# Designing an antibody Fv against a Bacillota conserved domain protein

A cysteine, one helical turn from a proline, is the most distinctive residue of the site on this target, a conserved domain protein from Bacillota. All structures and binding effects here come from computer prediction, not from experiment.

Target: MENIIGISEAARLIGIAEQPLRCMLKSNKCTFGVAYKREGSTRHIYRIDKNALDRCLKGEQNLFKN

Starting Fv: VH: EVQLVESGGGLVQPGGSLKLSCAASGFYFRNFYVHWVRQASGKGLEWVGRIKTKFNNYATAYAASMRGRLTISRDDSKNTAFLQMNSLKSDDTAMYYCVITIVFMPPQWGQGTLVTVSS VL: DIVMTQSPLSLSVTPGEPASISCRSSQSLLDSDGYTYLEWYLQKPGQSPQPLIYLASYRESGVPDRFSGSGSGTDFTLKIIRVEAEDAGTYYCMQGLSDPLTFGQGTRLEIK

Predicted structure:
């Protein structure tokens, strides 16, 4: 079962504010989630894989791409 | 709550050594780079060095003015970073801050610990 | 090393008036990810530096909207629309693009 979470829960788990997390995801540097826009929209959608984030927080996976 | 507390400062004679500690709580310390930044009284901010994470093999970098006299280390199991300073000179007298960063995002600063090098 | 140069080094402002502080870098701070790695700090007397602005223009949480950061490439500006007494202190810019992290010399803001 996929476990996708939003910005608010992910920011709380990491211990950072939501705006920095949005910036991180939009930079395409994160291993645990993505930011994208649907065609015709000006708003970003954020999808975070909680299992991947948990591995990062446990020190089993790097938060950031090389 | 997020906290950074430096300790280990004090008075030391020229040529002496000190080991500073930065104790962290309330967050996943292992995922953050740790920097040391100093400020002499009435002066600006000067970066002295940093240590990366486990995924970067704990790679360190040091300011050229301090190279050869510093060792930065960390113990992620104790949420603590260290700054070992050797061969201290009077112009090393400063407030020393630990600063944590996560890649390019806003850093968290400690309150500082004072190092005084005086004969 | 990337050199950060601030001007002015000292500024005295009447309460309610605007203030503007310039920072210039010896190399572009724009990364390939489209973000510009410039930060602004305020250090009040007897305190550690407090973050104000990150990525050139993003306000840190809790920072009043009278503060704004702008600029691109190598030239950056911190503006305060209407200065208040609590804004007194020394302002630093810092580049976060590459080691060593480097700071401007600081700009002391005094309130008349």
């Amino acid at each position: 079962m996929e476990n996708i979470i939003g910005i608010s829960e992910a920011a709380r788990l990491i211990g950072i504010a939501e705006q920095p997390l949005r910036c991180m995801l939009k930079s395409n540097k994160c291993t645990f989630g993505v930011a994208y826009k649907r065609e015709g929209s000006t708003r970003h959608i954020y999808r975070i894989d909680k299992n991947a984030l948990d591995r990062c927080l446990k020190g089993e996976q790097n938060l950031f791409k090389n | 709550e997020v906290q950074l507390v430096e300790s280990g400062g004090g008075l030391v004679q020229p040529g002496g050594s000190l080991k500073l500690s930065c104790a962290a709580s309330g967050f996943y310390f292992r995922n953050f780079y740790v920097h040391w930044v100093r400020q002499a009284s009435g002066k600006g901010l000067e970066w002295v060095g940093r240590i990366k994470t486990k995924f970067n093999n704990y790679a360190t970098a040091y300011a050229a003015s301090m190279r050869g006299r510093l060792t930065i280390s960390r113990d992620d199991s104790k949420n603590t970073a260290f700054l070992q300073m050797n061969s201290l000179k009077s112009d090393d007298t400063a407030m020393y801050y630990c600063v944590i960063t996560i890649v390019f995002m806003p850093p968290q600063w400690g309150q500082g610990t004072l190092v005084t090098v005086s004969s | 090393d990337i050199v950060m140069t601030q001007s002015p080094l000292s500024l005295s402002v009447t309460p309610g008036e605007p203030a503007s502080i310039s920072c210039r870098s010896s190399q572009s701070l724009l990364d390939s990810d489209g973000y510009t790695y410039l930060e602004w700090y305020l250090q009040k007397p007897g305190q550690s530096p407090q973050p104000l602005i990150y990525l050139a223009s993003y306000r840190e949480s809790g920072v009043p909207d009278r503060f704004s950061g702008s600029g691109s490439g190598t030239d950056f500006t911190l503006k305060i629309i209407r200065v208040e007494a609590e804004d007194a202190g020394t302002y630093y810019c810092m580049q976060g693009l590459s080691d060593p992290l480097t700071f401007g010399q600081g700009t002391r803001l005094e309130i008349k």

Binder residues are marked HC (heavy chain) or LC (light chain), with sequential numbering along each chain; unmarked residues are the target's. Each round edits the parent, the best design so far.

Round 1. The edits are HC phenylalanine 55 to glycine (CDR-H2), HC phenylalanine 104 to glutamate (CDR-H3), and LC tyrosine 58 to tryptophan and LC arginine 59 to tyrosine (both CDR-L2). The parent has no reliable placement on the target, so its contacts are unknown. According to the prediction, these edits make the binder worse at holding the target, and they are dropped.

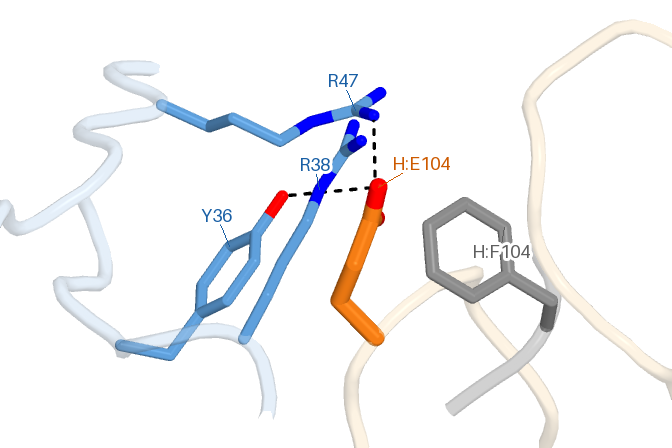
HC phenylalanine 104 (gray) to glutamate (orange), with target Tyr36, Arg38 and Arg47 (blue) and the old binder overlaid on the new pose. Dashes in these pictures mark polar contacts in a single prediction; only those that persist from model to model count as bonds in the text.

Round 2. HC phenylalanine 55 to tyrosine adds a hydroxyl to the ring. With this edit, the modelled association seems to deteriorate. No dependable contacts explain why, and the parent stays.

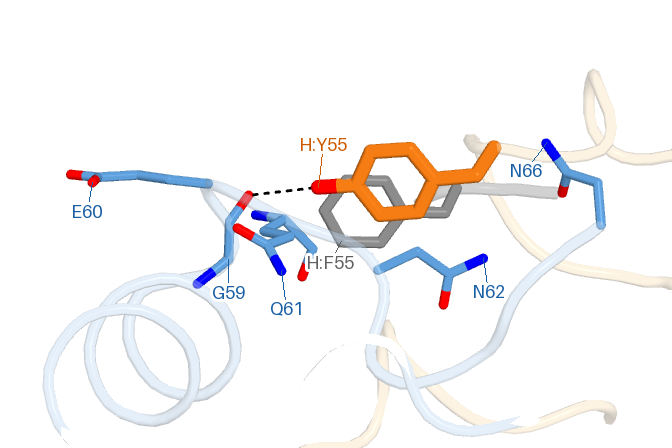
HC phenylalanine 55 to tyrosine, with target Gly59, Gln61 and Asn62.

Round 3. LC aspartate 31 to leucine replaces a CDR-L1 charge with a hydrophobic group. In this model, the edit appears to leave the binder worse at binding. Its placement remains uncertain, and the aspartate is kept.

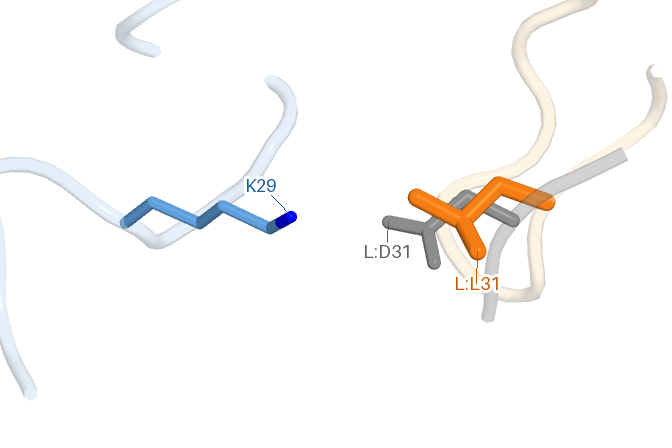
LC aspartate 31 to leucine, with target Lys29.

Round 4. LC aspartate 33 to asparagine removes a nearby charge while preserving shape. The result is a looser predicted binder than the parent, again with no trustworthy pose to interpret, and is discarded.

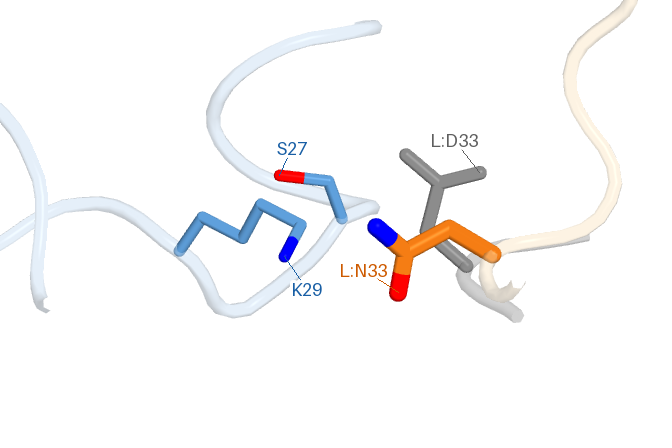
LC aspartate 33 to asparagine, with target Ser27 and Lys29.

Round 5. HC tyrosine 28 to serine and HC arginine 30 to lysine, in CDR-H1, accompany HC phenylalanine 55 to tyrosine and LC aspartate 31 to asparagine. The prediction has this binder holding the target less well. The docking is too uncertain to suggest a cause, and the parent stays.

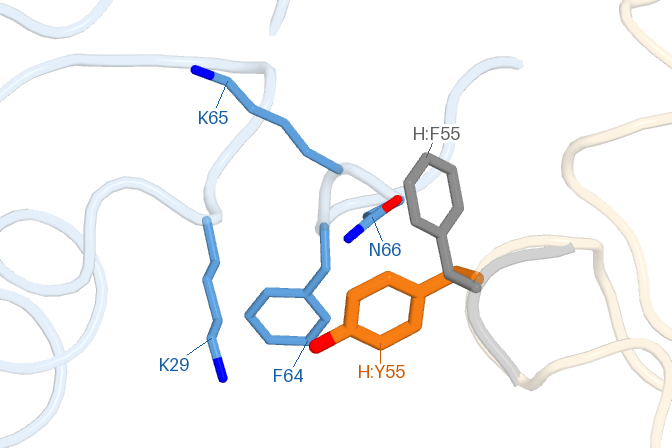
HC phenylalanine 55 to tyrosine, with target Lys29, Phe64 and Lys65 and the old binder overlaid on the new pose.

Round 6. HC phenylalanine 104 to alanine trims a CDR-H3 side chain to a methyl group. The computed association seems to improve, and this design becomes the parent. A credible pose emerges, with HC Ala104 against Cys23. The smaller residue probably lets the loop approach that helix.

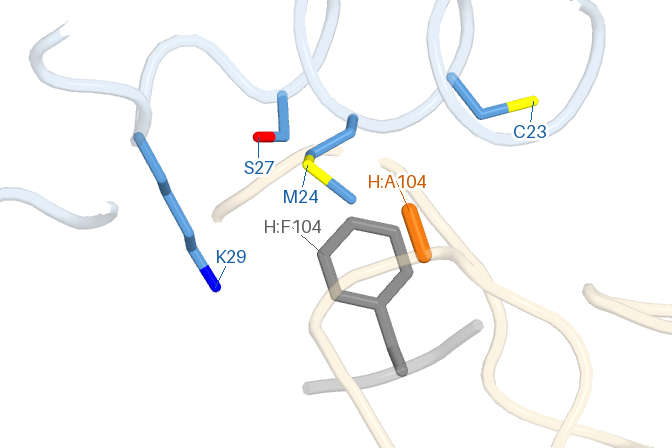
HC phenylalanine 104 to alanine, with target Cys23, Met24 and Ser27.

Round 7. HC methionine 105 to valine shortens a CDR-H3 residue lying against Ile16 and Pro20. In this model, the binder appears far better at binding, and the edit is carried forward. The valine keeps Pro20, while HC Tyr28 now rests on Cys56 and hydrogen-bonds to the backbones of Cys56 and Gly59. HC Phe55 leaves Gly59, and the LC Arg59 backbone loses its hydrogen bond to Gln19. The compact side chain may let the whole Fv settle differently.

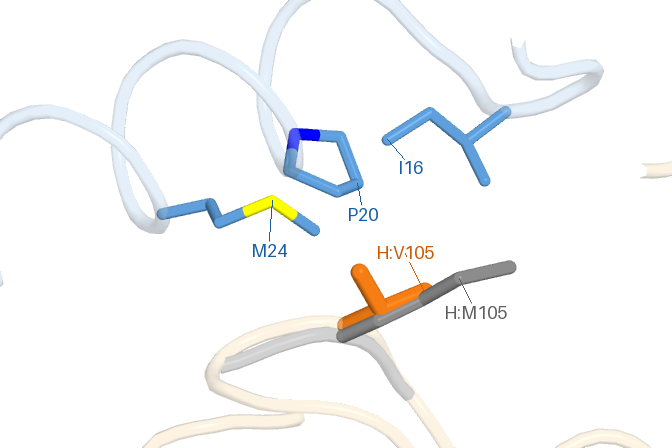
HC methionine 105 to valine, with target Ile16, Pro20 and Met24.

Round 8. Under evaluation is HC proline 106 to isoleucine, where the CDR-H3 proline meets Pro20. The result is predicted to bind far more loosely than the parent and is dropped. It no longer docks reliably, perhaps because the proline ring holds the loop in shape.

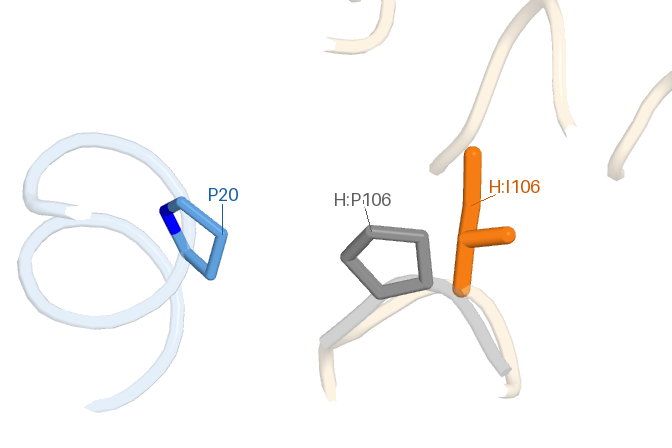
HC proline 106 to isoleucine, with target Pro20.

Round 9. LC tyrosine 35 to asparagine replaces a CDR-L1 residue that covers Cys23, Lys26 and Ser27 and hydrogen-bonds to the Cys23 backbone. According to the prediction, the edit weakens the binder's hold, so the tyrosine stays. Asparagine only grazes Cys23 and Ser27, and heavy-chain contacts rearrange. It is probably too short to stand in for the ring and its hydroxyl.

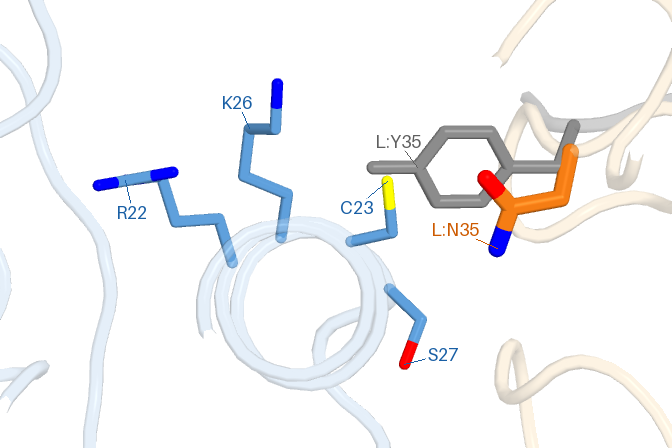
LC tyrosine 35 to asparagine, with target Cys23, Lys26 and Ser27.

Round 10. HC valine 103 to glutamate alters a CDR-H3 contact with Lys29 and Phe64. It comes with LC tyrosine 35 to asparagine again, plus LC glutamate 60 to aspartate and LC glycine 96 to asparagine at positions lacking stable contacts. The modelled association seems to deteriorate sharply, and the parent stays. HC Glu103 forms a salt bridge with Lys29, but the LC Tyr35 interactions largely vanish and HC Tyr28 releases Cys56 and Gly59. The new charge pair apparently cannot offset the losses.

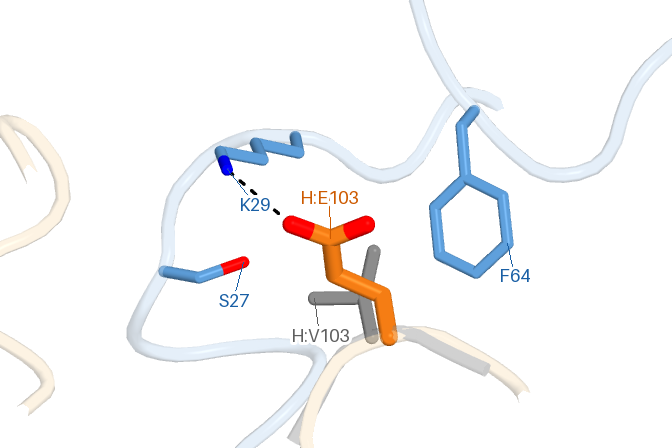
HC valine 103 to glutamate, with target Ser27, Lys29 and Phe64.

Round 11. The edits are HC arginine 30 to phenylalanine, HC asparagine 31 to leucine, HC asparagine 56 to aspartate and HC isoleucine 102 to methionine. HC Arg30 brushes Leu57, Lys58 and Gly59; HC Asn31 hydrogen-bonds to Asn62 and touches Leu63; HC Ile102 meets Met24 and Phe64; HC Asn56 has no lasting contact. In this model, binding appears better, and the design becomes the parent. HC Phe30 lies on Leu57 and Gly59, HC Leu31 keeps Leu63, and HC Met102 adds Leu63. HC Lys54 and HC Phe55 reach Gly59, although HC Tyr28 loses hydrogen bonds to Ile14 and Cys56. Fuller burial of hydrophobic surface may explain the gain, but no single edit can be credited.

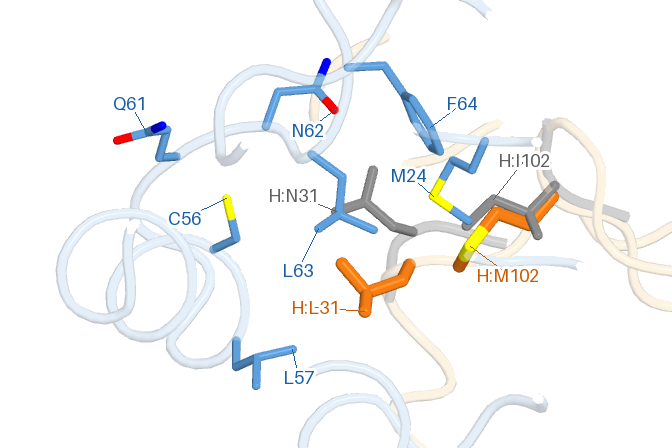
HC isoleucine 102 to methionine and HC asparagine 31 to leucine, with target Met24, Leu63 and Phe64.

Round 12. HC alanine 104 to isoleucine, LC tyrosine 35 to arginine and LC leucine 55 to phenylalanine all change residues touching Cys23, while HC valine 105 to alanine changes one skimming Ile16, Pro20 and Met24. The result is a far looser predicted binder than the parent and is discarded. No reliable pose remains. Crowding around Cys23 is plausible, though the edits cannot be separated.

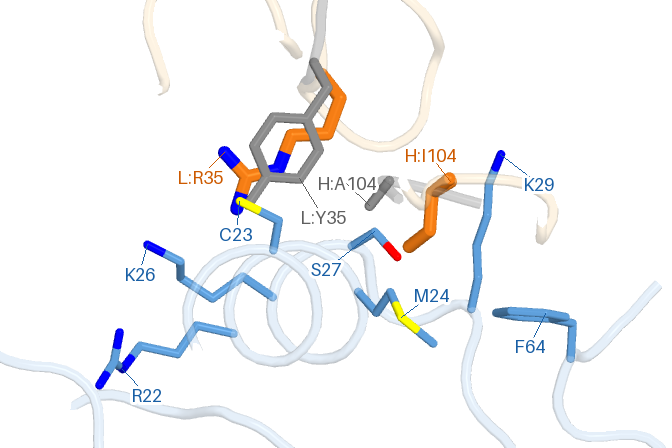
LC tyrosine 35 to arginine and HC alanine 104 to isoleucine, with target Cys23, Met24 and Lys26.

Round 13. HC tyrosine 28 to valine changes a contact with Ile14 and Leu57, and HC phenylalanine 55 to tyrosine one with Gly59, Gln61 and Asn62. Alongside come HC alanine 104 to glycine, over Cys23 and Met24, and LC tyrosine 54 to tryptophan, at a framework residue that touches Pro20 and hydrogen-bonds to Gln19. According to the prediction, the set makes the binder far worse at holding the target, so the parent stays. HC Val28 and HC Tyr55 gain hydrogen bonds to the target backbone, but the glycine scarcely reaches the helix and the tryptophan loses the Gln19 bond. Those losses may dominate.

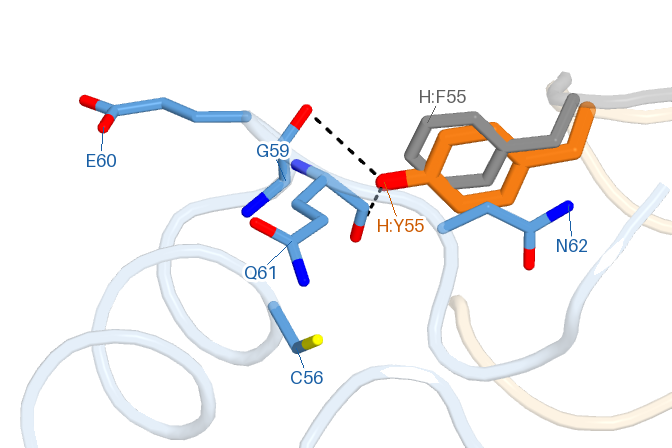
HC phenylalanine 55 to tyrosine, with target Gly59, Gln61 and Asn62.

Round 14. HC proline 106 to arginine and LC tyrosine 35 to phenylalanine revisit the contacts at Pro20 and Cys23. They join LC tyrosine 37 to lysine, at a glancing contact with Lys29, and LC tyrosine 58 to aspartate, over Gln19 and Cys23. The computed association seems to deteriorate greatly, and none is kept. The arginine and lysine find no stable partner, the phenylalanine cannot hydrogen-bond to Cys23, and the aspartate trades packing for a Gln19 hydrogen bond. LC Asp31 and LC Asp33 lose their salt bridges to Lys29, possibly disturbed by the added positive charge nearby.

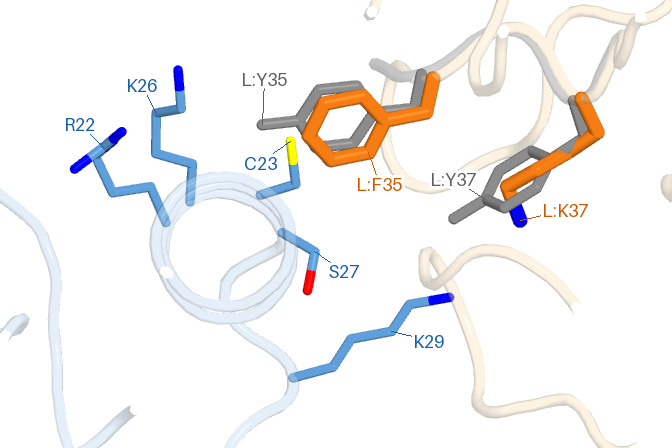
LC tyrosine 35 to phenylalanine and LC tyrosine 37 to lysine, with target Cys23, Ser27 and Lys29.

Round 15. HC tyrosine 28 to tryptophan, HC phenylalanine 30 to methionine, HC leucine 31 to isoleucine and HC phenylalanine 55 to serine alter the residues covering Ile14, Leu57, Gly59 and Gln61 through Leu63. In this model, they appear to leave the binder far worse at binding, and they are dropped. The tryptophan gains bonds to the target backbone, but the methionine shifts to Lys58, the serine retains only Asn62, and HC Lys54 leaves Gly59. Uncovering the Gly59 loop is a likely cost.

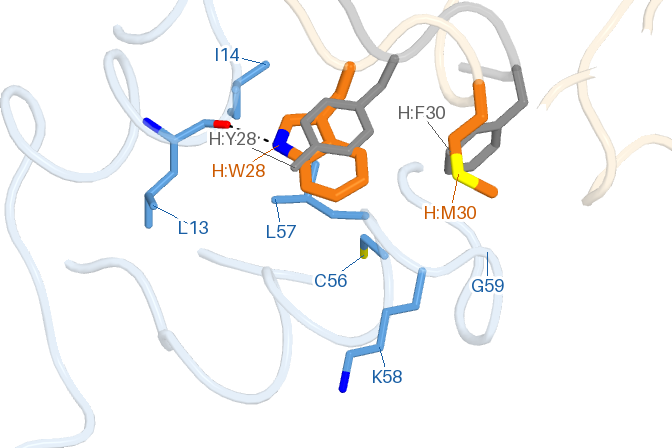
HC tyrosine 28 to tryptophan and HC phenylalanine 30 to methionine, with target Ile14, Leu57 and Lys58.

Round 16. HC tyrosine 28 to phenylalanine removes the hydroxyl from the ring on Ile14 and Leu57. The result is predicted to bind about as tightly as the parent, which stays. Phenylalanine makes the same contacts, suggesting that the hydroxyl contributes little in this parent.

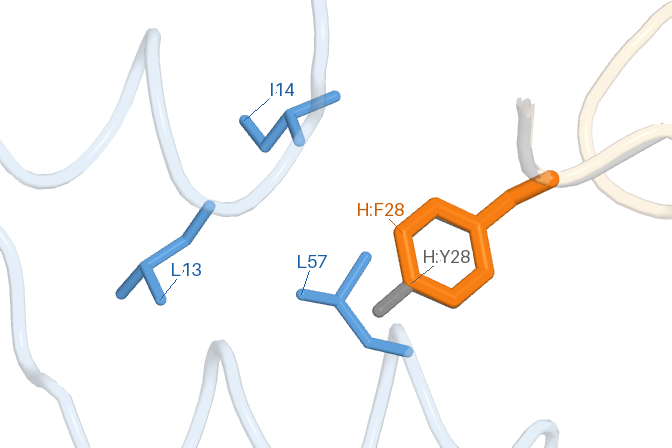
HC tyrosine 28 to phenylalanine, with target Leu13, Ile14 and Leu57.

Round 17. HC methionine 102 to tyrosine and HC alanine 104 to tryptophan enlarge residues that together touch Cys23, Met24, Leu63 and Phe64. LC tyrosine 35 to glutamate and LC tyrosine 54 to tryptophan replace the hydrogen-bond partners of Cys23 and Gln19. The prediction has this binder holding the target far less well, and the parent stays. HC Trp104 makes broad contact, but HC Tyr102 keeps only Phe64, LC Glu35 disengages, and LC Asp33 loses Lys29. The larger rings may displace their neighbours.

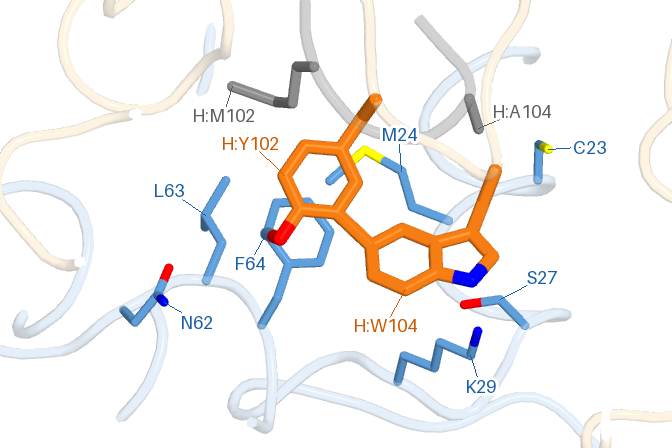
HC alanine 104 to tryptophan and HC methionine 102 to tyrosine, with target Cys23, Met24 and Phe64.

Round 18. LC aspartate 33 to glutamate lengthens a residue that touches Ser27 and forms a salt bridge with Lys29. With this edit, the modelled association seems to deteriorate, so the aspartate stays. Glutamate keeps Ser27 but loses Lys29, suggesting that reach matters as well as charge.

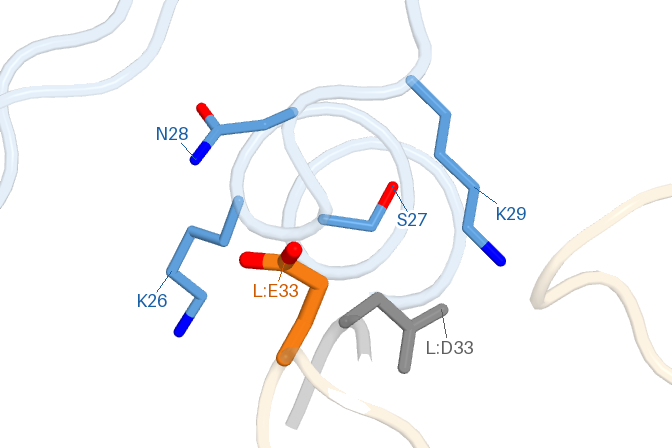
LC aspartate 33 to glutamate, with target Ser27 and Lys29.

The best design is that of round 11, which also carries the edits of rounds 6 and 7 and is predicted to bind far better than the start.

Final Fv: VH: EVQLVESGGGLVQPGGSLKLSCAASGFYFFLFYVHWVRQASGKGLEWVGRIKTKFDNYATAYAASMRGRLTISRDDSKNTAFLQMNSLKSDDTAMYYCVITMVAVPPQWGQGTLVTVSS VL: DIVMTQSPLSLSVTPGEPASISCRSSQSLLDSDGYTYLEWYLQKPGQSPQPLIYLASYRESGVPDRFSGSGSGTDFTLKIIRVEAEDAGTYYCMQGLSDPLTFGQGTRLEIK

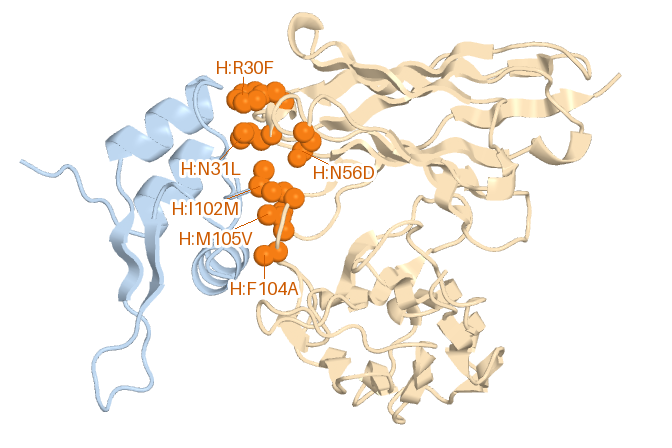
The final complex, with the target pale blue, the binder pale orange and side chains that differ from the start as orange spheres.

## What this target wants

At the helix bearing Pro20, Cys23 and Met24, the predictions favor a compact CDR-H3 with HC Ala104, HC Val105 and HC Pro106, each supported by a single-edit comparison. LC Tyr35 supplies a ring and a hydrogen bond to the Cys23 backbone, while LC Tyr54, LC Leu55 and LC Tyr58 line the same helix. Beside Lys29, they favor short acidic side chains, LC Asp31 and LC Asp33.

Across Ile14, Leu57, the Gly59 loop, Leu63 and Phe64, they favor largely hydrophobic cover: tyrosine or phenylalanine at HC 28, with HC Phe30, HC Leu31, HC Phe55, HC Met102 and HC Val103, plus a hydrogen bond from HC Lys54 to the Gly59 backbone. This evidence comes mostly from grouped edits.

The predictions argue against replacing HC Pro106, shortening LC Tyr35, neutralizing either CDR-L1 aspartate, lengthening LC Asp33 or adding bulk at HC 104. Designs that gain a hydrogen bond or salt bridge while giving up packing around Cys23 or Gly59 repeatedly fare worse in the model.